A surface that mixes hydrophobic side chains with polar and charged ones sets a binder a double task: it must cover the nonpolar parts closely while offering partners to the polar groups it takes away from water. The site considered here, on a DUF6985 domain-containing protein from Eubacteriales, is such a surface, built from helices and neighbouring strands and loops. The binder is a nanobody. All structures are computed, and every effect on binding is a judgement drawn from the modelled interface, not a measurement.

Target sequence: MEKKCQDAVFGTMTYKHGWRKKETLTLFEKEWPVTISAAAYREEPITQEEKSSYQNFVEHTTKLMKIAEQQLKEYVCENLVELKEYDPNIDAESLENYVTPKTLLFQQDGTTLLLLECTWDDENGIAVKLLPEIAIGAQDLFL

Starting nanobody: EVQLVESGGGLVQAGGSLRLSCVASGITADLDLMAWYRQPPGNERDWVATIFGDITYYADSVKGRFTVSRDNAKNTLYLQMNSLEPEDTATYYCWDQLDRIWGQGTLVTVSS

Here is the predicted structure of the unmutated complex.
Amino acid sequence: MEKKCQDAVFGTMTYKHGWRKKETLTLFEKEWPVTISAAAYREEPITQEEKSSYQNFVEHTTKLMKIAEQQLKEYVCENLVELKEYDPNIDAESLENYVTPKTLLFQQDGTTLLLLECTWDDENGIAVKLLPEIAIGAQDLFL
Amino acid sequence: EVQLVESGGGLVQAGGSLRLSCVASGITADLDLMAWYRQPPGNERDWVATIFGDITYYADSVKGRFTVSRDNAKNTLYLQMNSLEPEDTATYYCWDQLDRIWGQGTLVTVSS
Repeated sequence: MEKKCQDAVFGTMTYKHGWRKKETLTLFEKEWPVTISAAAYREEPITQEEKSSYQNFVEHTTKLMKIAEQQLKEYVCENLVELKEYDPNIDAESLENYVTPKTLLFQQDGTTLLLLECTWDDENGIAVKLLPEIAIGAQDLFL
Repeated sequence: EVQLVESGGGLVQAGGSLRLSCVASGITADLDLMAWYRQPPGNERDWVATIFGDITYYADSVKGRFTVSRDNAKNTLYLQMNSLEPEDTATYYCWDQLDRIWGQGTLVTVSS
């Protein structure tokens, strides 16, 4: 039986390797089903840092998604020759065809990550760190 | 066009304090998502602090010593640096995340 909690900031969450719920995210003018995940070990309560970062994310979602779009576009443009070895059709002007947002991860220290699948690296995907500072790279750099 | 100008850097003894200012000019900017970075001599630019809405974030190395704040009426971002250490020696830059604009930087030198 899946365990649930009612958190004052996140609302109703289900424990599956962290606290999770489903939401819709807009990226590249397209709506995507994504998982909201608050990291937790052994069903520990969601931390205050996680709550603060989620609240800040919700209040500023449009601005943060614009930043994520810019980071993804710059990453692809800066690495285009290398990335085309894996996907010859990649095009920085239509990235909605090459990336798929999957998870917004709120880590216990308040770090906020957007985790995406991408056509050029199906093993590692790509991640955009949004908080506390902006960074981009393969997901394993941040996990 | 937005321009960012930092000021307030200088030479200070270890244990001392400085306040840096970053003035935004040009198009009136909403200072919603701003950050401070620093570049120590011969090293990469490191994140220092972020202000996002009413919430602030700090690198572990500066927590409890540095405070970021904002005065929207003056289009100015501040970094209050207390209990300065020689390792804080760097050129400090403000960064506008949305417009993707760096300031010119202001040098802070902390002597022992």

Numbering runs sequentially along each chain, without an antibody scheme. At the outset, the binder's CDR2 rests Phe52 against target Asn56, His60, Leu64 and Leu131, Ile55 against Asn56, and Tyr57 against Leu131 and Pro132, while its Thr50 hydrogen-bonds to the Pro132 backbone. Framework Trp47 covers target Pro132 and Glu133. In CDR3, Gln97 meets target Ile134 and Leu98 meets Lys63. Salt bridges join binder Asp30 to target Lys63 and binder Arg100 to target Glu74.

The first trial, p.Leu98Phe in CDR3, is predicted to strengthen binding greatly and becomes the running best. Leucine touches only target Lys63, whereas phenylalanine also reaches His60, Leu64 and Ile67. Its broad ring probably covers helical surface that leucine leaves open. Elsewhere, binder Asp32 gains a hydrogen bond to target His60, and binder Tyr57 exchanges contact with target Leu131 for Gly110.

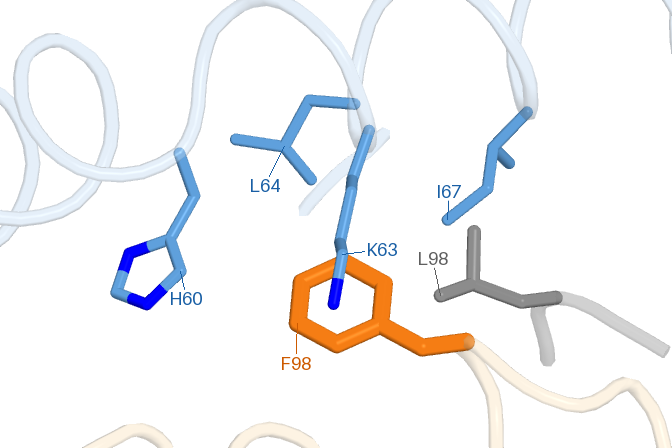
The p.Leu98Phe edit, with the old side chain in gray, the new one in orange, and target His60, Lys63, Leu64 and Ile67 in blue. In every panel, a dashed line is a polar contact in that particular model; only those that persist from model to model count as bonds in the text.

In CDR2, p.Gly53Asn is predicted to be advantageous and is carried forward. Glycine has no consistent contact with the target, but asparagine lies against target Asn56 and hydrogen-bonds to it. Amides pair readily because each can both donate and accept, which plausibly accounts for the gain. Binder Asp32 also settles against target His60.

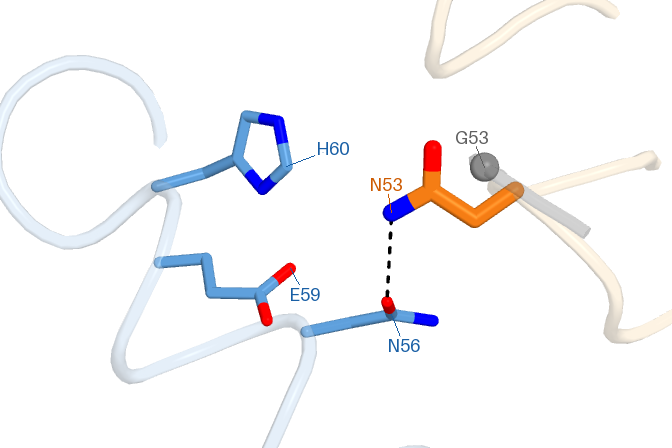
The p.Gly53Asn edit beside target Asn56, Glu59 and His60.

Further along CDR2, p.Ile55Lys is predicted to weaken binding sharply, so isoleucine stays. In the running best, Ile55 lies against target Ser52 and Ser53; lysine merely grazes Asn56. A backbone hydrogen bond between binder Phe52 and target Asn56 also disappears. The long, charged side chain seems to give up a close fit without finding a partner for its charge.

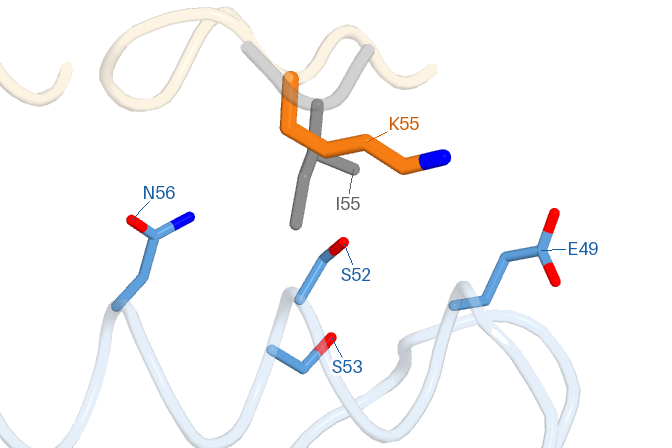
The p.Ile55Lys edit with target Glu49, Ser52, Ser53 and Asn56.

The CDR2 edit p.Phe52Met is predicted to be severely damaging and is dropped. Phenylalanine spans target Asn56, His60 and Leu64 in the helical region and Leu131 on a strand. With methionine, the nanobody cannot be placed reliably, so no new contacts can be described. A flexible chain may be unable to bridge these elements as a rigid ring does.

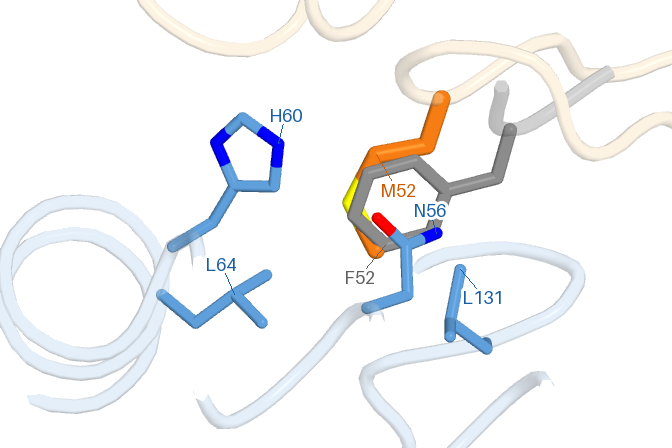
Target Asn56, His60, Leu64 and Leu131 around the p.Phe52Met edit.

Back in CDR3, p.Phe98Ala is predicted to diminish binding greatly, and the running best stands. The ring that covers target His60, Lys63, Leu64 and Ile67 shrinks to a methyl group, and the arrangement of the complex becomes uncertain. Alanine is presumably too short to cover this patch, nonpolar though it is.

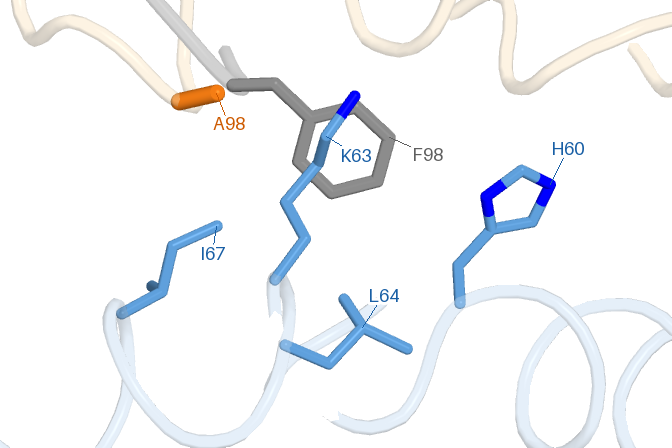
The p.Phe98Ala edit facing target His60, Lys63, Leu64 and Ile67.

The next trial, p.Phe52Leu, is predicted to weaken binding by a wide margin and is set aside. No dependable binding geometry emerges to replace the ring's contacts with target Asn56, His60, Leu64 and Leu131. Since leucine and methionine both fall short, this position appears to need the size or flatness of phenylalanine as well as its hydrophobicity.

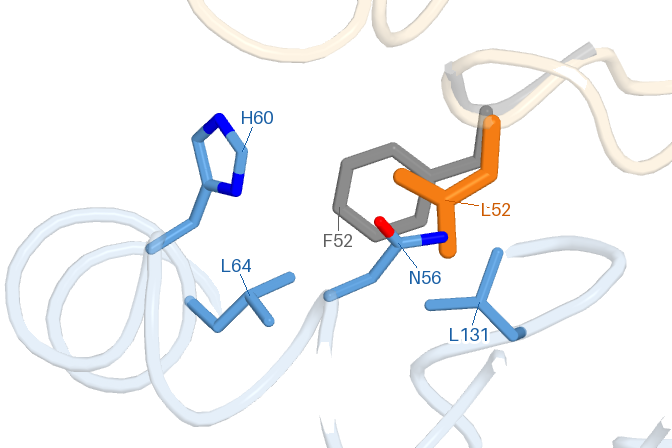
The p.Phe52Leu variant laid onto the earlier design's pose, with target Asn56, His60, Leu64 and Leu131.

At the neighbouring position, p.Asn53Tyr is predicted to be highly damaging, and asparagine is retained. The compact amide that hydrogen-bonds to target Asn56 gives way to a bulky phenol, and the variant has no trustworthy placement. Tyrosine can also form hydrogen bonds, but its hydroxyl lies much farther from the backbone, so crowding or mismatched reach is a possible cause.

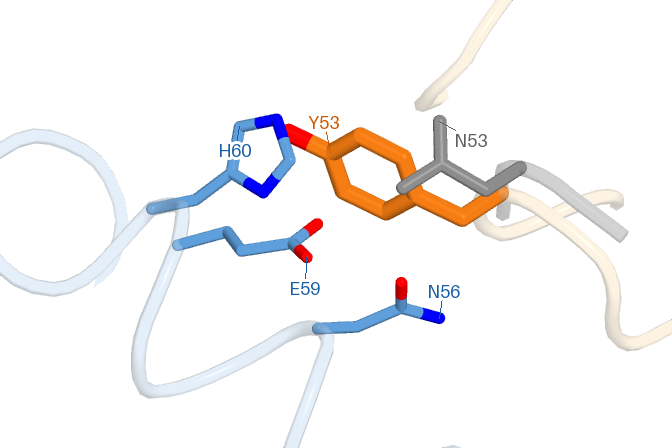
The p.Asn53Tyr variant superimposed on the earlier design's pose, near target Asn56, Glu59 and His60.

The edit p.Phe98Met is predicted to diminish binding steeply and is not kept. Methionine still touches target Lys63 and Ile67 but loses His60 and Leu64. The surroundings rearrange: binder Asp32 leaves target His60 for a salt bridge with Lys63, binder Asn53 takes up packing and hydrogen bonding with His60, and binder Phe52 loses its backbone hydrogen bond to target Asn56. The ring at position 98 may therefore help organize nearby polar contacts.

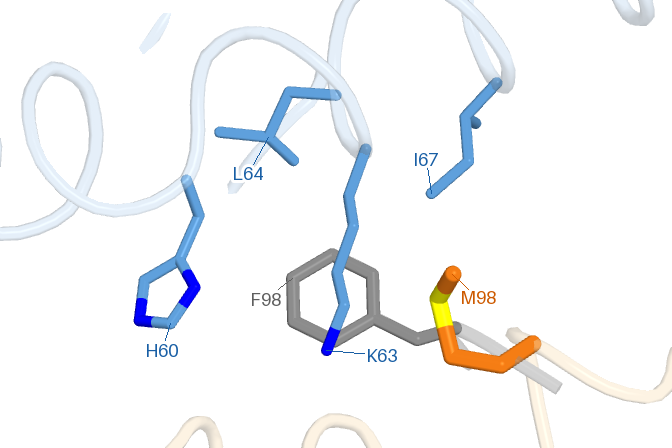
Target His60, Lys63, Leu64 and Ile67 around the p.Phe98Met edit.

Also in CDR3, p.Arg100Gln is predicted to boost binding, giving a new running best. A salt bridge to target Glu74 is replaced by a hydrogen bond to Gln70, and binder Phe98 loses touch with target Ile67. A salt bridge can be worth little once the costs of desolvating its charges and ordering a long side chain are paid, which may be why the shorter, neutral amide does better.

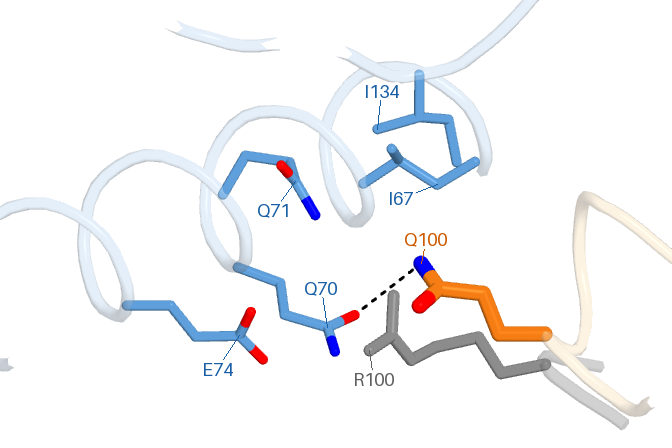
The p.Arg100Gln edit with target Ile67, Gln70, Gln71, Glu74 and Ile134.

In CDR1, p.Asp30Glu is predicted to be tolerated, with no clear gain, so aspartate remains. Glutamate preserves the salt bridge to target Lys63 without aspartate's close packing against it, and binder Phe98 regains target Ile67. The flexible lysine can apparently accommodate either length of acid.

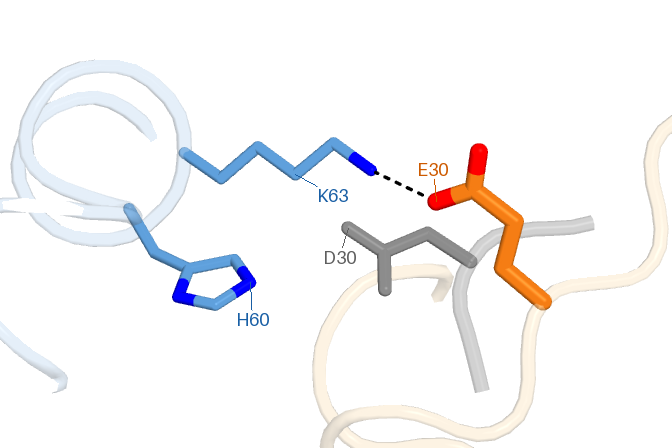
The p.Asp30Glu edit beside target His60 and Lys63.

The trial of p.Gln100Phe is predicted to weaken binding and leaves the running best in place. The ring trades the hydrogen bond to target Gln70 for nonpolar contact with Ile67 and Ile134, and binder Phe98 again reaches Ile67. Added hydrophobic contact is thus no guarantee of improvement. The contacts alone do not explain the decline, although a rigid, bulky group may suit this spot poorly.

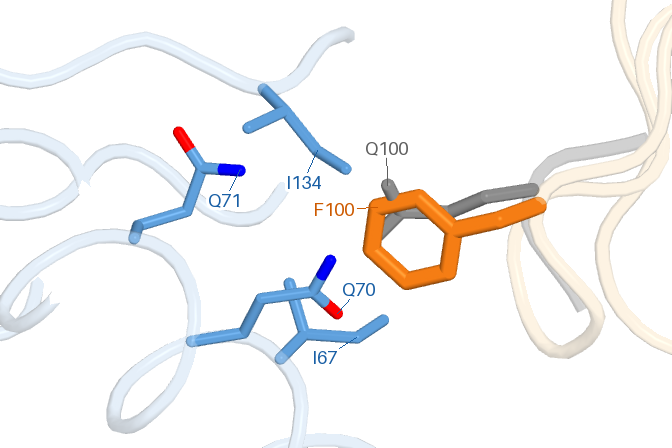
The p.Gln100Phe edit among target Ile67, Gln70, Gln71 and Ile134.

Changing CDR1 and CDR2 together, p.Asp32Glu/p.Tyr57Gly is predicted to be strongly damaging, and neither edit is kept. Glu32 maintains aspartate's hydrogen bond and packing with target His60. Tyr57, however, lies across target Gly110, Leu131 and Pro132 and hydrogen-bonds to the Gly110 backbone, while glycine only brushes Pro132. Binder Asp30 and Leu33 lose packing against target Lys63 and Leu131, respectively, and binder Phe52 loses its backbone hydrogen bond. New contacts from binder Ile55 to target Leu131, and from binder Gln97 and Phe98 to target Ileected Ile67, do not compensate. Removal of the tyrosine is the likelier cause, but neither edit is tested alone.

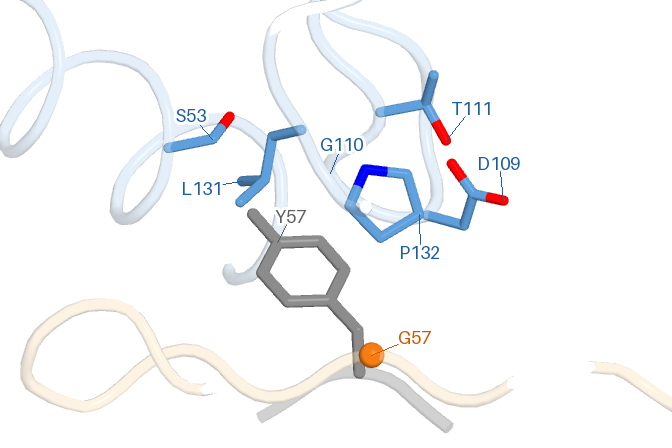
The p.Tyr57Gly edit with target Ser53, Asp109, Gly110, Thr111, Leu131 and Pro132.

In the same loops, p.Asp30Asn/p.Ile55Gln is predicted to strengthen binding, and both edits enter the running best. Asn30 gives up the salt bridge and scarcely meets target Lys63. Gln55 keeps isoleucine's packing against target Ser52 and Ser53 while adding hydrogen bonds to the backbones of Glu49 and Ser53 and the side chains of Ser53 and Asn56. Binder Asn53 gains a hydrogen bond to target Glu59, and binder Leu33 parts from target Leu131. The new polar network plausibly outweighs the lost ion pair, though the contributions of the two edits cannot be separated.

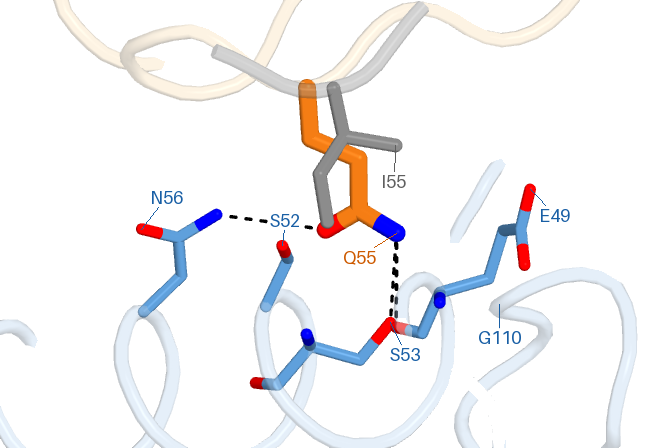
The p.Ile55Gln edit with target Glu49, Ser52, Ser53, Asn56 and Gly110.

In CDR3, p.Gln100Met is predicted to leave binding about unchanged, and glutamine stays. Methionine forfeits the hydrogen bond to target Gln70 and makes only glancing contact with Gln70, Gln71 and Ile134. That bond therefore looks dispensable. Taken with arginine and phenylalanine, the result suggests a preference for a flexible, uncharged side chain of moderate size.

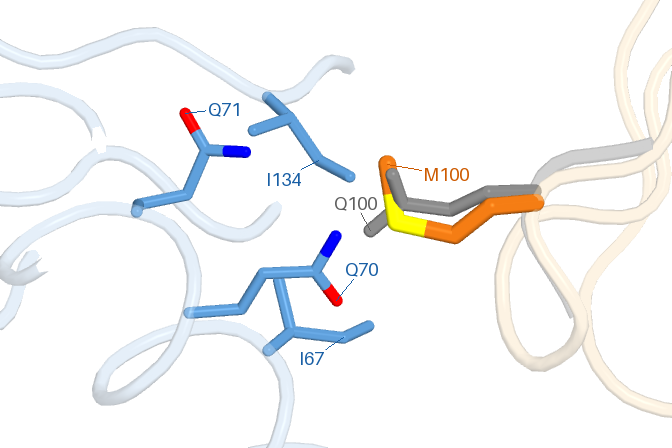
Target Ile67, Gln70, Gln71 and Ile134 around the p.Gln100Met edit.

At the start of CDR2, p.Thr50Ser is predicted to diminish binding greatly and is not adopted. Serine keeps the hydrogen bond to the backbone of target Pro132 but loses threonine's packing against that residue, while binder Leu33 recovers contact with target Leu131. Only a methyl group is removed; it probably both fills space against the proline and helps hold the hydroxyl in position.

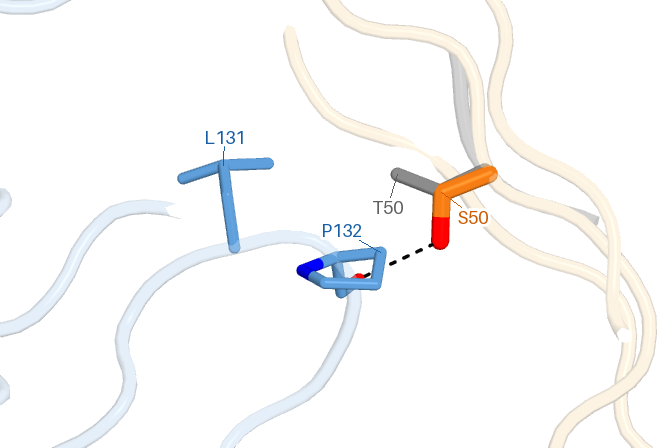
The p.Thr50Ser edit beside target Leu131 and Pro132.

The CDR3 edit p.Phe98Arg is predicted to weaken binding drastically, so phenylalanine is retained. In the running best the ring sits on target His60, Lys63 and Leu64, whereas the arginine variant has no well-defined bound position. A positive charge is likely to be costly beside a lysine and against a leucine.

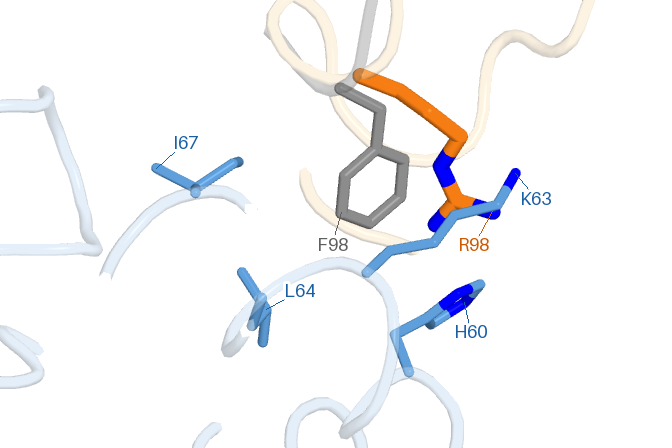
The p.Phe98Arg variant laid onto the earlier design's pose, with target His60, Lys63, Leu64 and Ile67.

The best design overall carries p.Asp30Asn/p.Gly53Asn/p.Ile55Gln/p.Leu98Phe/p.Arg100Gln. Its interface is modelled with confidence, and the combined edits are predicted to strengthen binding greatly over the start.

Final nanobody: EVQLVESGGGLVQAGGSLRLSCVASGITANLDLMAWYRQPPGNERDWVATIFNDQTYYADSVKGRFTVSRDNAKNTLYLQMNSLEPEDTATYYCWDQFDQIWGQGTLVTVSS

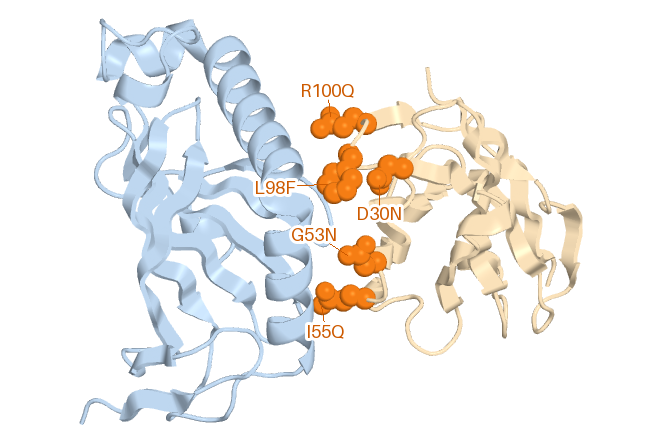
The whole final complex, with the target in pale blue, the binder in pale orange and the side chains that differ from the start as orange spheres.

For this target, the predictions favor a binder anchored by aromatic rings: Phe52 between the target's helical surface and Leu131, and Phe98 over target His60, Lys63 and Leu64. Around target Pro132 they favor binder Thr50, with both its hydroxyl and its methyl, and probably Tyr57, whose removal is tested only in a pair. Binder Trp47 and Gln97 extend this contact but are never varied. Along the target's polar stretch from Glu49 to Glu59, neutral amides are favored, namely binder Asn53 and, on the evidence of a paired edit, Gln55. Binder Asp32 supplies a hydrogen bond to target His60, although it lies close to the like charge of Glu59.

The starting salt bridges appear expendable: binder position 30 accepts either acid, or asparagine alongside Gln55, and position 100 does best with glutamine or methionine. The predictions argue against nonaromatic replacements at 52 and 98, bulky rings at 53 and 100, positive charge at 55 and 98, and trimming Thr50 to serine.